# Tuning a minibinder against a RidA family protein

The starting design is a 73-residue minibinder that lays its β-strands across a helix of a bacterial RidA family protein and reaches into nearby loops.

Target: MKYTVLLLLLFVNSALLAQDNGIVKEKWHWDNKLKQDTTAGYAQVVKVGNVLYISGAVSTEITPGGITQVYRALERSLKSFGATFQNVVKENLYTTDIEAMKRNNNSRKIFYKNDFPAATWVQVSRLYMPEAKLEVELVAHLPGN

Starting binder: MRELEIEILKATDETVRFIVYFNDKVERLIAEGDQPFIVEDSKGNRLYVDVFREDGKAVVEAIFEDGDIERVQ

Predicted starting complex, target first:
């Protein structure tokens, strides 16, 4: 009787500890995963449940070409888990020249097909790479219950 | 007027070696991950180049200053 009750309590405690082990993350990395994951220490996309957290894509130019380069890179990140820009709910945009980004906004808008996310745009004095002028990160939601 | 040819020389699991013929510019490049390239001709026209994998195959994507896209696989 005494050992039987202890065994049940240990079994219940083991189930509680397993339940408390954190969240399940699925990750995607750009080409050369070892460089991004091990050397740089980040994933390009992290999926938790139906939510995608997407690391920034950068460009050194705030031209139609440079903006297109950023959003094509973000599109590849979205595709890694079967999403499109229509799944994007939040955009954070960081730039060294907000007026250039405003003038060339059409190159961004075409990707959203008039279904625009919540968005924050800020001008910063500097991005991580000194030559970078634009960086965009996203949060997207996959369809679900 | 713009002229573009891209030739993939060798693709490994970690690198892609390729040549870009952009107008009067010839550039030999090695991609080692998600790093954008810019190729500039003698007149200052710019080409934005990305390298990635699609269905396990290397893709080189070129984007012109006006946002037009061409790709090679």
């Amino acid at each position: 009787m005494k050992y039987t009750v202890l065994l049940l309590l240990l079994f219940v405690n083991s189930a509680l500890l397993a339940q408390d082990n954190g969240i399940v993350k699925e990750k995607w990395h750009w080409d050369n995963k070892l460089k991004q994951d091990t050397t740089a220490g980040y994933a390009q996309v992290v999926k938790v449940g139906n939510v995608l957290y997407i690391s920034g894509a950068v460009s050194t130019e705030i031209t139609p070409g440079g903006i297109t380069q950023v959003y094509r890179a973000l599109e590849r990140s979205l595709k890694s888990f079967g999403a499109t820009f229509q799944n994007v709910v939040k955009e954070n945009l960081y730039t060294t020249d907000i007026e250039a980004m405003k003038r060339n906004n059409n190159s961004r808008k075409i990707f959203y097909k008039n279904d625009f996310p919540a968005a924050t745009w800020v001008q910063v004095s500097r991005l991580y790479m000194p030559e970078a002028k634009l960086e965009v990160e996203l949060v997207a939601h996959l369809p679900g219950n | 007027m713009r002229e573009l040819e891209i030739e993939i020389l060798k693709a490994t699991d970690e690198t892609v070696r390729f040549i870009v013929y952009f107008n009067d510019k010839v550039e030999r490049l090695i991609a080692e991950g998600d790093q954008p390239f810019i190729v500039e001709d003698s007149k200052g026209n710019r080409l934005y180049v990305d390298v990635f994998r699609e269905d396990g195959k290397a893709v080189v994507e070129a984007i012109f200053e006006d946002g037009d896209i061409e790709r090679v696989q």

Binder Tyr48 and Ile63 cover the helix around target Gly65 and Gln69. Farther along, acidic binder residues meet target Arg72, Arg76 and Lys79. Every structure here is a computed model, and every effect on binding is calculated rather than measured. Each mutant is built on, and compared with, the best design so far, called the reference.

## E65Y/G67Y

Binder Glu65 shares a backbone hydrogen bond with target Gly65, while binder Gly67 grazes the start of the helix. Relative to the reference, this pair is predicted to be very detrimental to binding. No reliable pose emerges. Two bulky rings may crowd this close approach.

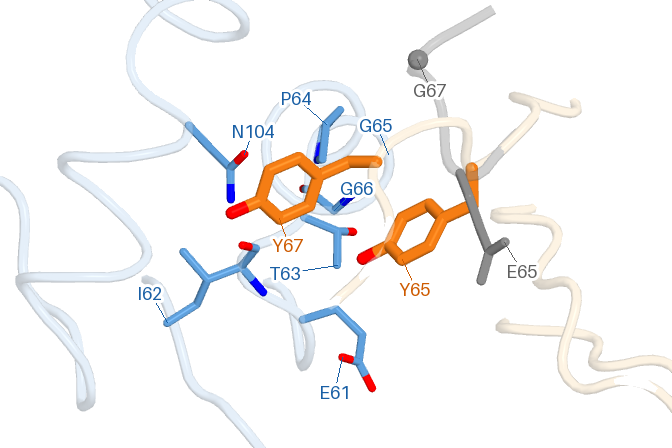
E65Y/G67Y overlaid on the reference pose near target Pro64 and Gly65, with old side chains gray, new ones orange and target residues blue. These views use one predicted model apiece and draw its polar contacts as dashes; only those that persist from model to model count as bonds in the text.

## E32Q/I63N

Binder Glu32 hydrogen-bonds through its backbone to target Asn32, and binder Ile63 rests against target Gly65, Thr68 and Gln69. With these swaps, the design is predicted to bind less strongly. Its pose is uncertain, but losing hydrophobic packing at position 63 is a plausible cause.

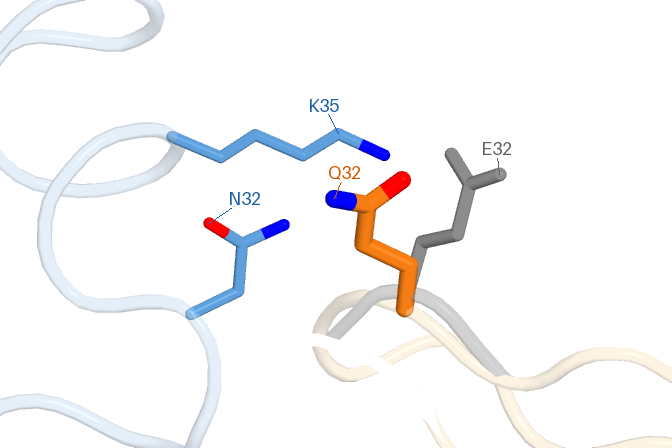
E32Q overlaid on the reference pose near target Asn32 and Lys35.

## D34S

Binder Asp34 sits in a loop against target Trp30. In the model, the swap seems not to matter for binding. Serine keeps that contact and adds hydrogen bonds to target Asp31. Binder Arg53 loses its salt bridge to that aspartate, while binder Asp50 gains one to target Arg76, so the changes may cancel. The reference stays.

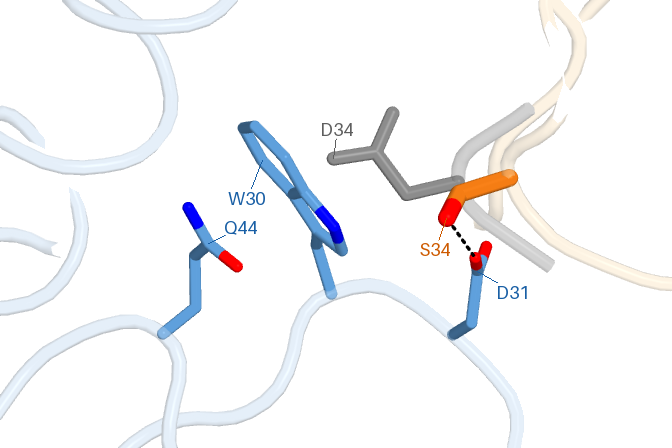
D34S beside target Trp30 and Asp31.

## Y48E/D50H

Binder Tyr48 covers target Glu61, Gly65, Gly66 and Gln69 and hydrogen-bonds to Thr63. Binder Asp50 hydrogen-bonds to target Gln69. It would seem that these swaps leave predicted affinity lower. There is no dependable pose, though trading a ring for a negative charge beside target Glu61 could cost packing and add repulsion.

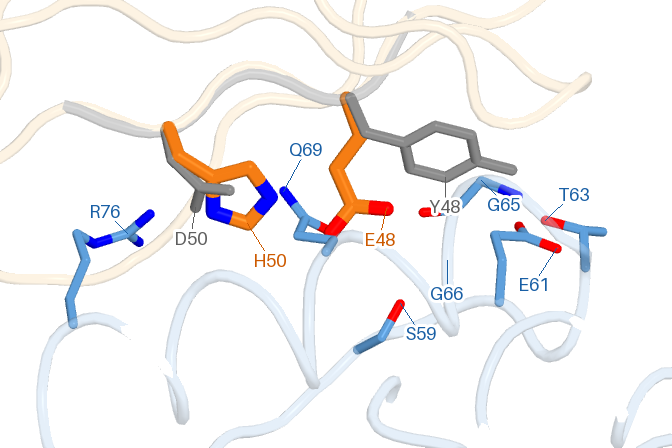
Y48E/D50H overlaid on the reference pose near target Glu61, Gly65 and Gln69.

## D66L/I69M

Binder Asp66, in a loop, skims target Pro64, and binder Ile69 leans on target Thr68 and Arg72. The pair is expected to lower affinity sharply. The binder's placement is unresolved, and either a disturbed loop or poorer helix packing could be responsible.

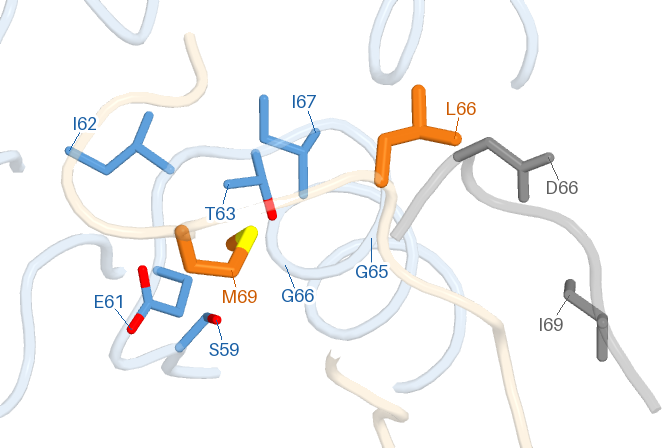
D66L/I69M overlaid on the reference pose near target Thr63, Gly65 and Gly66.

## Y48F/E65K

Binder Tyr48 offers its hydroxyl to target Thr63, and binder Glu65 holds target Gly65 backbone to backbone. In the computational screen, the pair is predicted to strengthen binding, and it becomes the reference.

Binder Phe48 loses the hydrogen bond but keeps the ring's packing. Binder Lys65 retains the backbone bond and adds contact with target Thr63. The target's glycines probably leave room for a flat ring, and lysine may suit the neighborhood of acidic target Glu61. Neither swap can be credited alone.

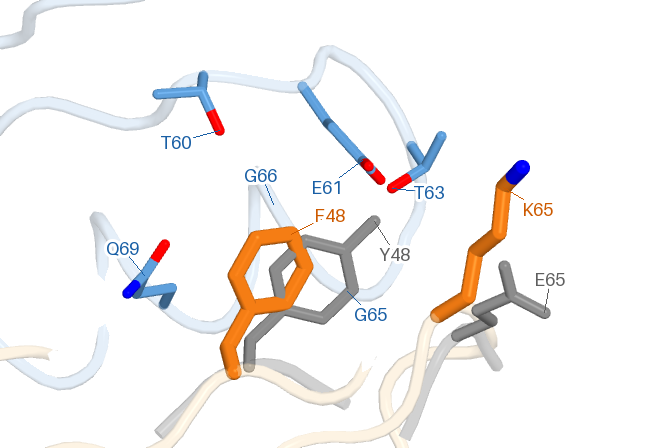
Y48F/E65K beside target Glu61, Thr63, Gly65 and Gln69.

## P36K

Binder Pro36, on a strand, makes only glancing contact with target Gln69. The model rates lysine as likely beneficial for binding, so it joins the reference. Lys36 hydrogen-bonds to the backbone of target Val58. Its length and donor group, both missing in proline, probably explain the gain.

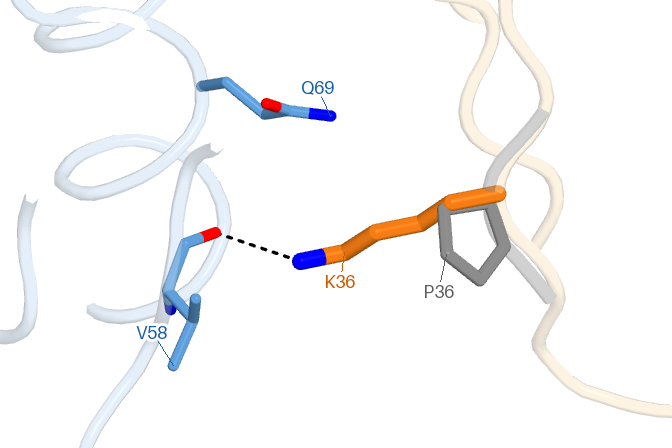
P36K beside target Val58 and Gln69.

## E61Y

Binder Glu61 forms salt bridges with target Arg72 and Arg76. With tyrosine here, the design is predicted to bind far less strongly. No clear pose is found. A neutral ring presumably cannot replace a carboxylate between two positive charges.

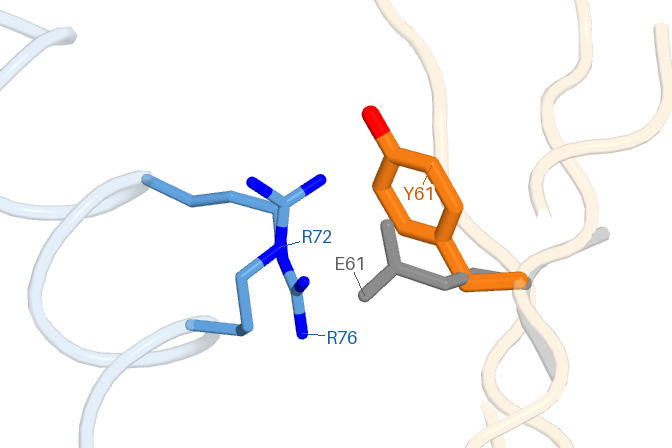
E61Y overlaid on the reference pose near target Arg72 and Arg76.

## D34L/F48V

Binder Asp34 now touches target Trp30 and hydrogen-bonds to the backbone of target Asp31, while binder Phe48 covers the helix glycines. Computationally, the pair seems to hurt binding badly. The pose is uncertain, but valine is probably too short to replace the ring, and leucine's side chain cannot hydrogen-bond.

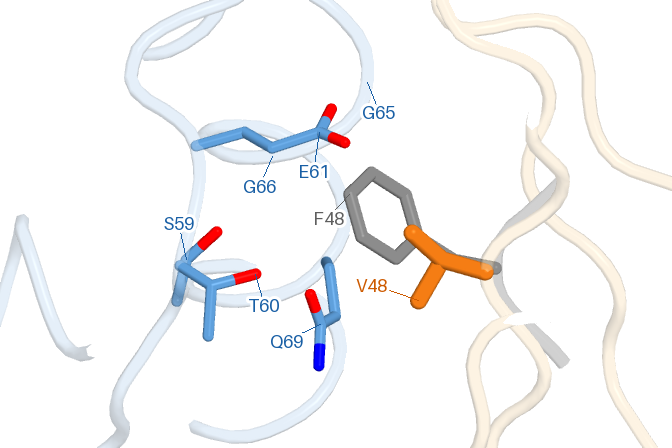
F48V beside target Glu61, Gly65, Gly66 and Gln69.

## R53H/E61W

Binder Arg53 pairs with target Asp31, and binder Glu61 with target Arg72 and Arg76. These swaps appear to leave computed affinity much lower. No trustworthy pose results, plausibly because charge pairing is removed at two sites at once.

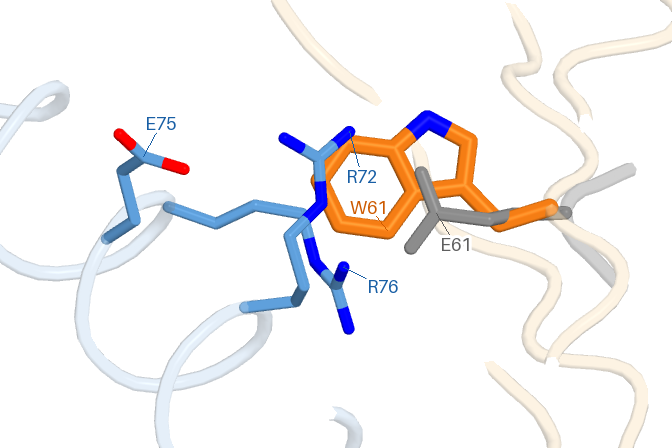
E61W overlaid on the reference pose near target Arg72, Glu75 and Arg76.

## E61S/K65Y

Binder Glu61 bridges the same two arginines, while binder Lys65 contacts target Thr63 and Gly65. The swaps are expected to reduce affinity greatly, and the pose is unresolved. Lost charge at binder position 61 could explain this whatever the replacement's size, although the new tyrosine may contribute.

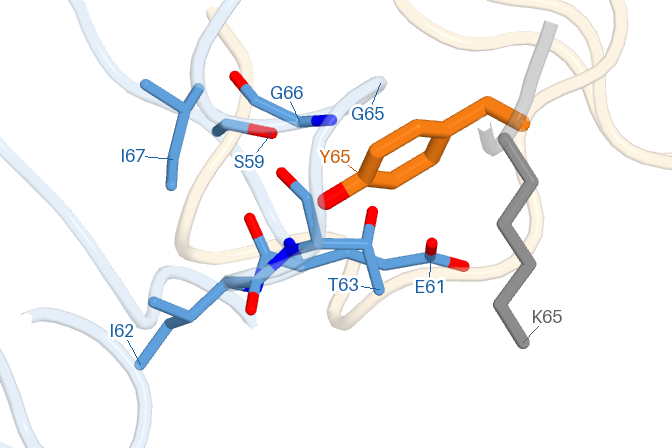
K65Y overlaid on the reference pose near target Glu61, Thr63 and Gly65.

## K36M/F48Y

Binder Lys36 reaches the backbone of target Val58, and binder Phe48 lies over the start of the helix. The screen predicts much weaker binding.

Methionine makes no lasting target contact. Tyrosine hydrogen-bonds to target Glu61 but no longer covers Gly66, and binder Asp34 and Asp50 each lose a hydrogen bond. Losing the lysine anchor while adding a hydroxyl may shift the whole interface.

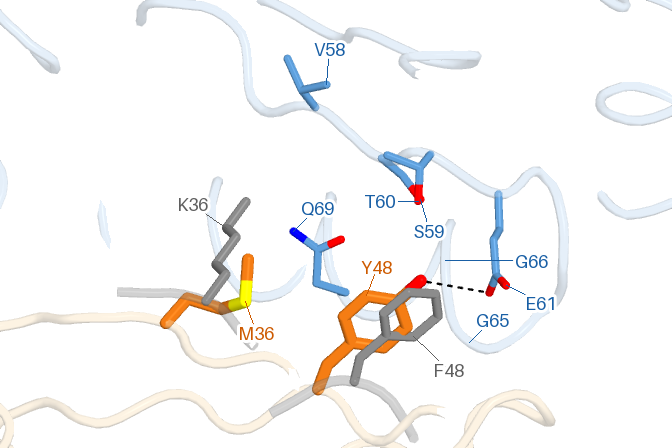
K36M/F48Y beside target Val58, Glu61 and Gln69.

## F18L/Q35E

Binder Phe18 and Gln35 are strand residues with no consistent target contact. Relative to the reference, the pair is predicted to benefit binding, and both swaps are carried forward.

Neither new residue engages the target, though binder Asp34 gains a backbone-to-backbone hydrogen bond with target Asp31. The loop may settle differently, but direct contacts do not explain the gain.

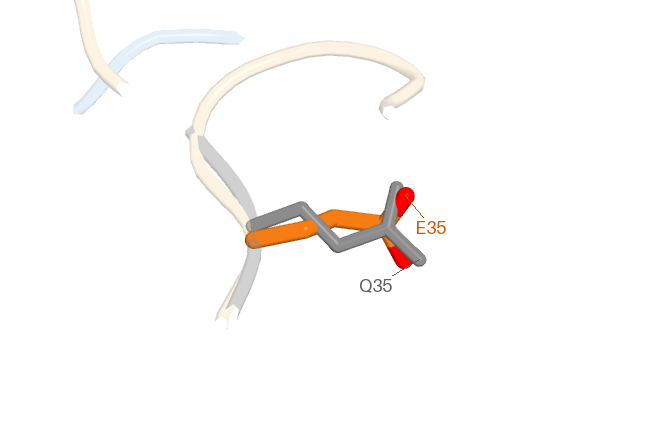
Q35E, with no target residue close enough to draw.

## D50F/F52Y

Binder Asp50 hydrogen-bonds to target Gln69, and binder Phe52 rests on target Arg76. Edited this way, the design is expected to bind much less strongly.

The new phenylalanine touches target Trp30, Arg72, Ala73 and Arg76, and the tyrosine stays on Arg76. However, the Gln69 bond disappears, and binder Asp34 trades contacts with target Asp31 for a salt bridge to Arg76. The added bulk may displace a better polar arrangement.

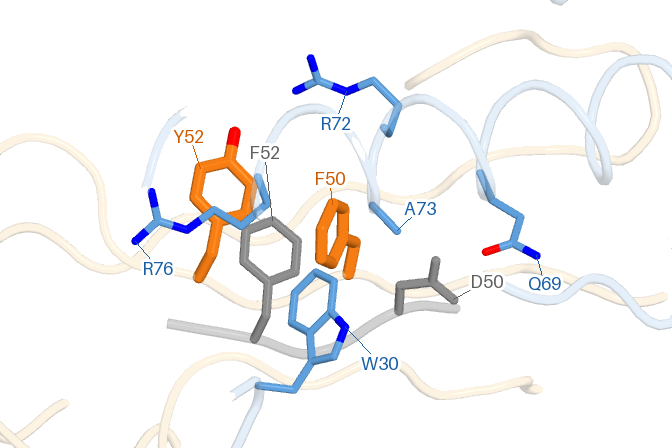
D50F/F52Y beside target Trp30, Gln69, Arg72 and Arg76.

## D66L

Binder Asp66 only brushes target Pro64 and Gly65. In the model, this lone swap seems to hurt binding severely, leaving no reliable pose. It may therefore have been enough to sink D66L/I69M. Such light contacts do not explain the loss, but aspartate may help shape the binder's loop.

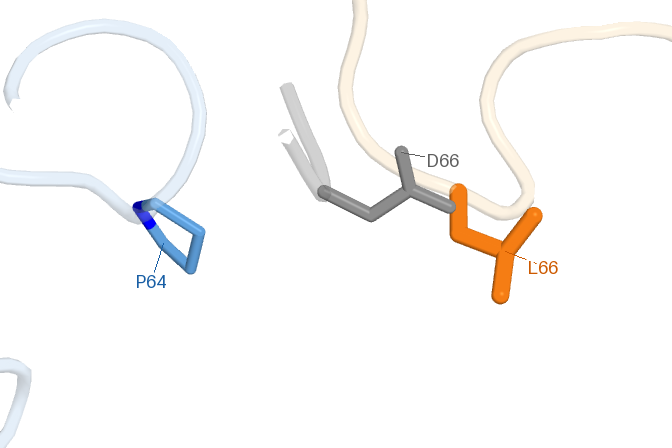
D66L overlaid on the reference pose near target Pro64.

## D13E

Binder Asp13, in a loop, lies just within reach of target Asp31. It would seem that glutamate leaves predicted affinity where it was, and the reference stays. The longer side chain finds no stable partner, suggesting a peripheral position.

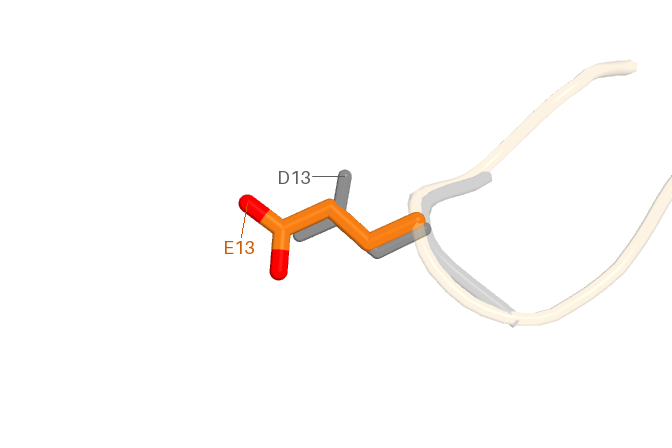
D13E, with no target residue near enough to show.

## K43N

Binder Lys43 occupies a loop without persistent target contact. The swap is expected to leave affinity intact and is not kept. Asparagine also finds no partner, which probably explains the indifference.

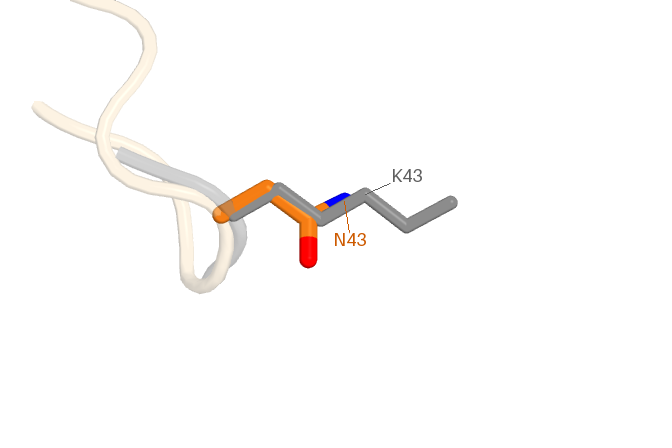
K43N, with no target residue within drawing range.

## D34E/F52E

Binder Asp34 nestles against target Trp30 and Asp31, while binder Phe52 lies against target Arg76. The screen predicts a large loss of binding. The pose is uncertain, but a longer acid may fit the loop poorly, and removing the ring likely costs packing against arginine.

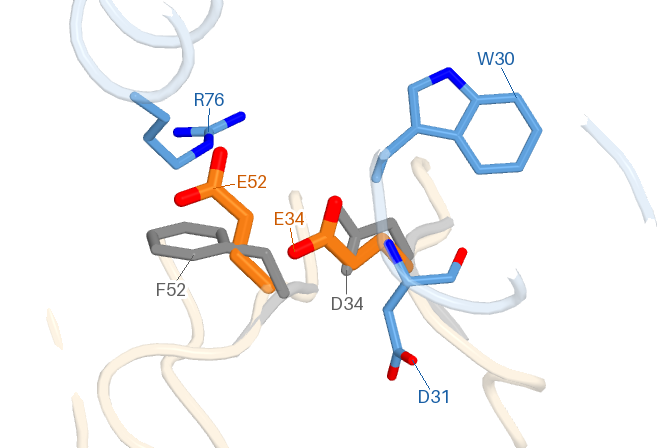
D34E/F52E overlaid on the reference pose near target Trp30, Asp31 and Arg76.

## R2K/E5R

Binder Arg2 and Glu5, near the N-terminus, have no regular contact with the target. The pair is predicted to be neutral for binding, so the reference stands. The new residues also stay off the interface, probably why even a charge reversal is tolerated.

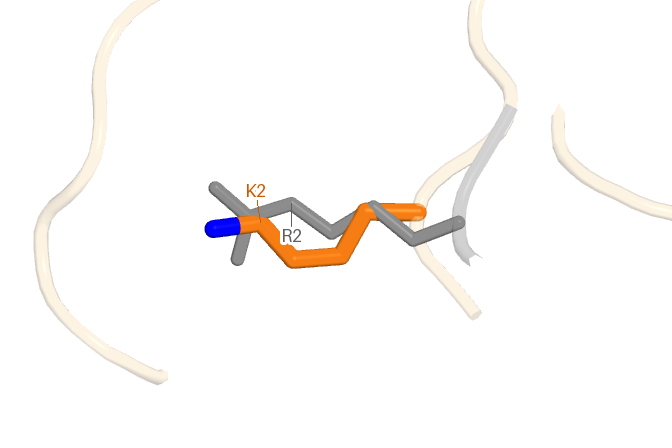
R2K, with no target residue close enough to appear.

## The final design

The best design carries F18L/Q35E/P36K/Y48F/E65K. It has a confidently modelled interface and is predicted to bind far better than the start.

Final binder: MRELEIEILKATDETVRLIVYFNDKVERLIAEGDEKFIVEDSKGNRLFVDVFREDGKAVVEAIFKDGDIERVQ

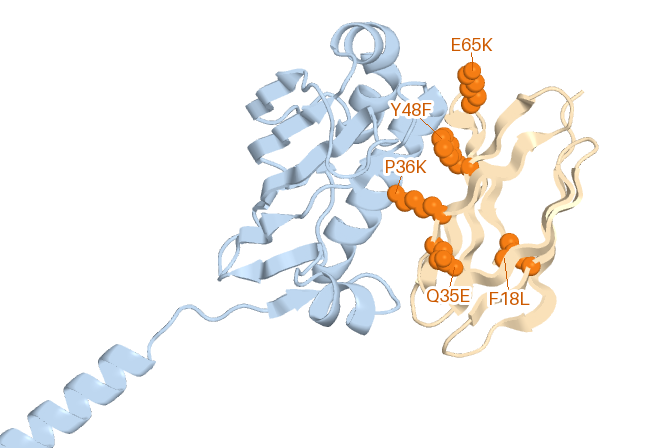
The final complex, with the target pale blue, the binder pale orange and side chains that differ from the start as orange spheres.

## What this target wants

Over the target's Gly65 to Gln69 stretch, the predictions favor hydrophobic cover from binder Phe48 and Ile63. Nearby, they favor lysine at binder position 36, reaching the backbone of target Val58. Binder Lys65 also fits, although its gain came together with Phe48, just as Leu18 and Glu35 helped only as a tested pair.

Along the basic part of the helix, they favor an acid at binder position 61, facing target Arg72 and Arg76. The best design also keeps a ring at 52 and short acids at 34 and 50 for hydrogen bonding, with serine tolerated at 34.

The predictions argue against removing the binder's charge at 61 or putting leucine at 66. Paired swaps also caution against losing the rings at 48 and 52, or adding aromatic bulk at 50, 65 and 67. Positions 2, 5, 13 and 43 tolerate the swaps tried, but binder Asp66 shows that light contact does not always mean freedom to change.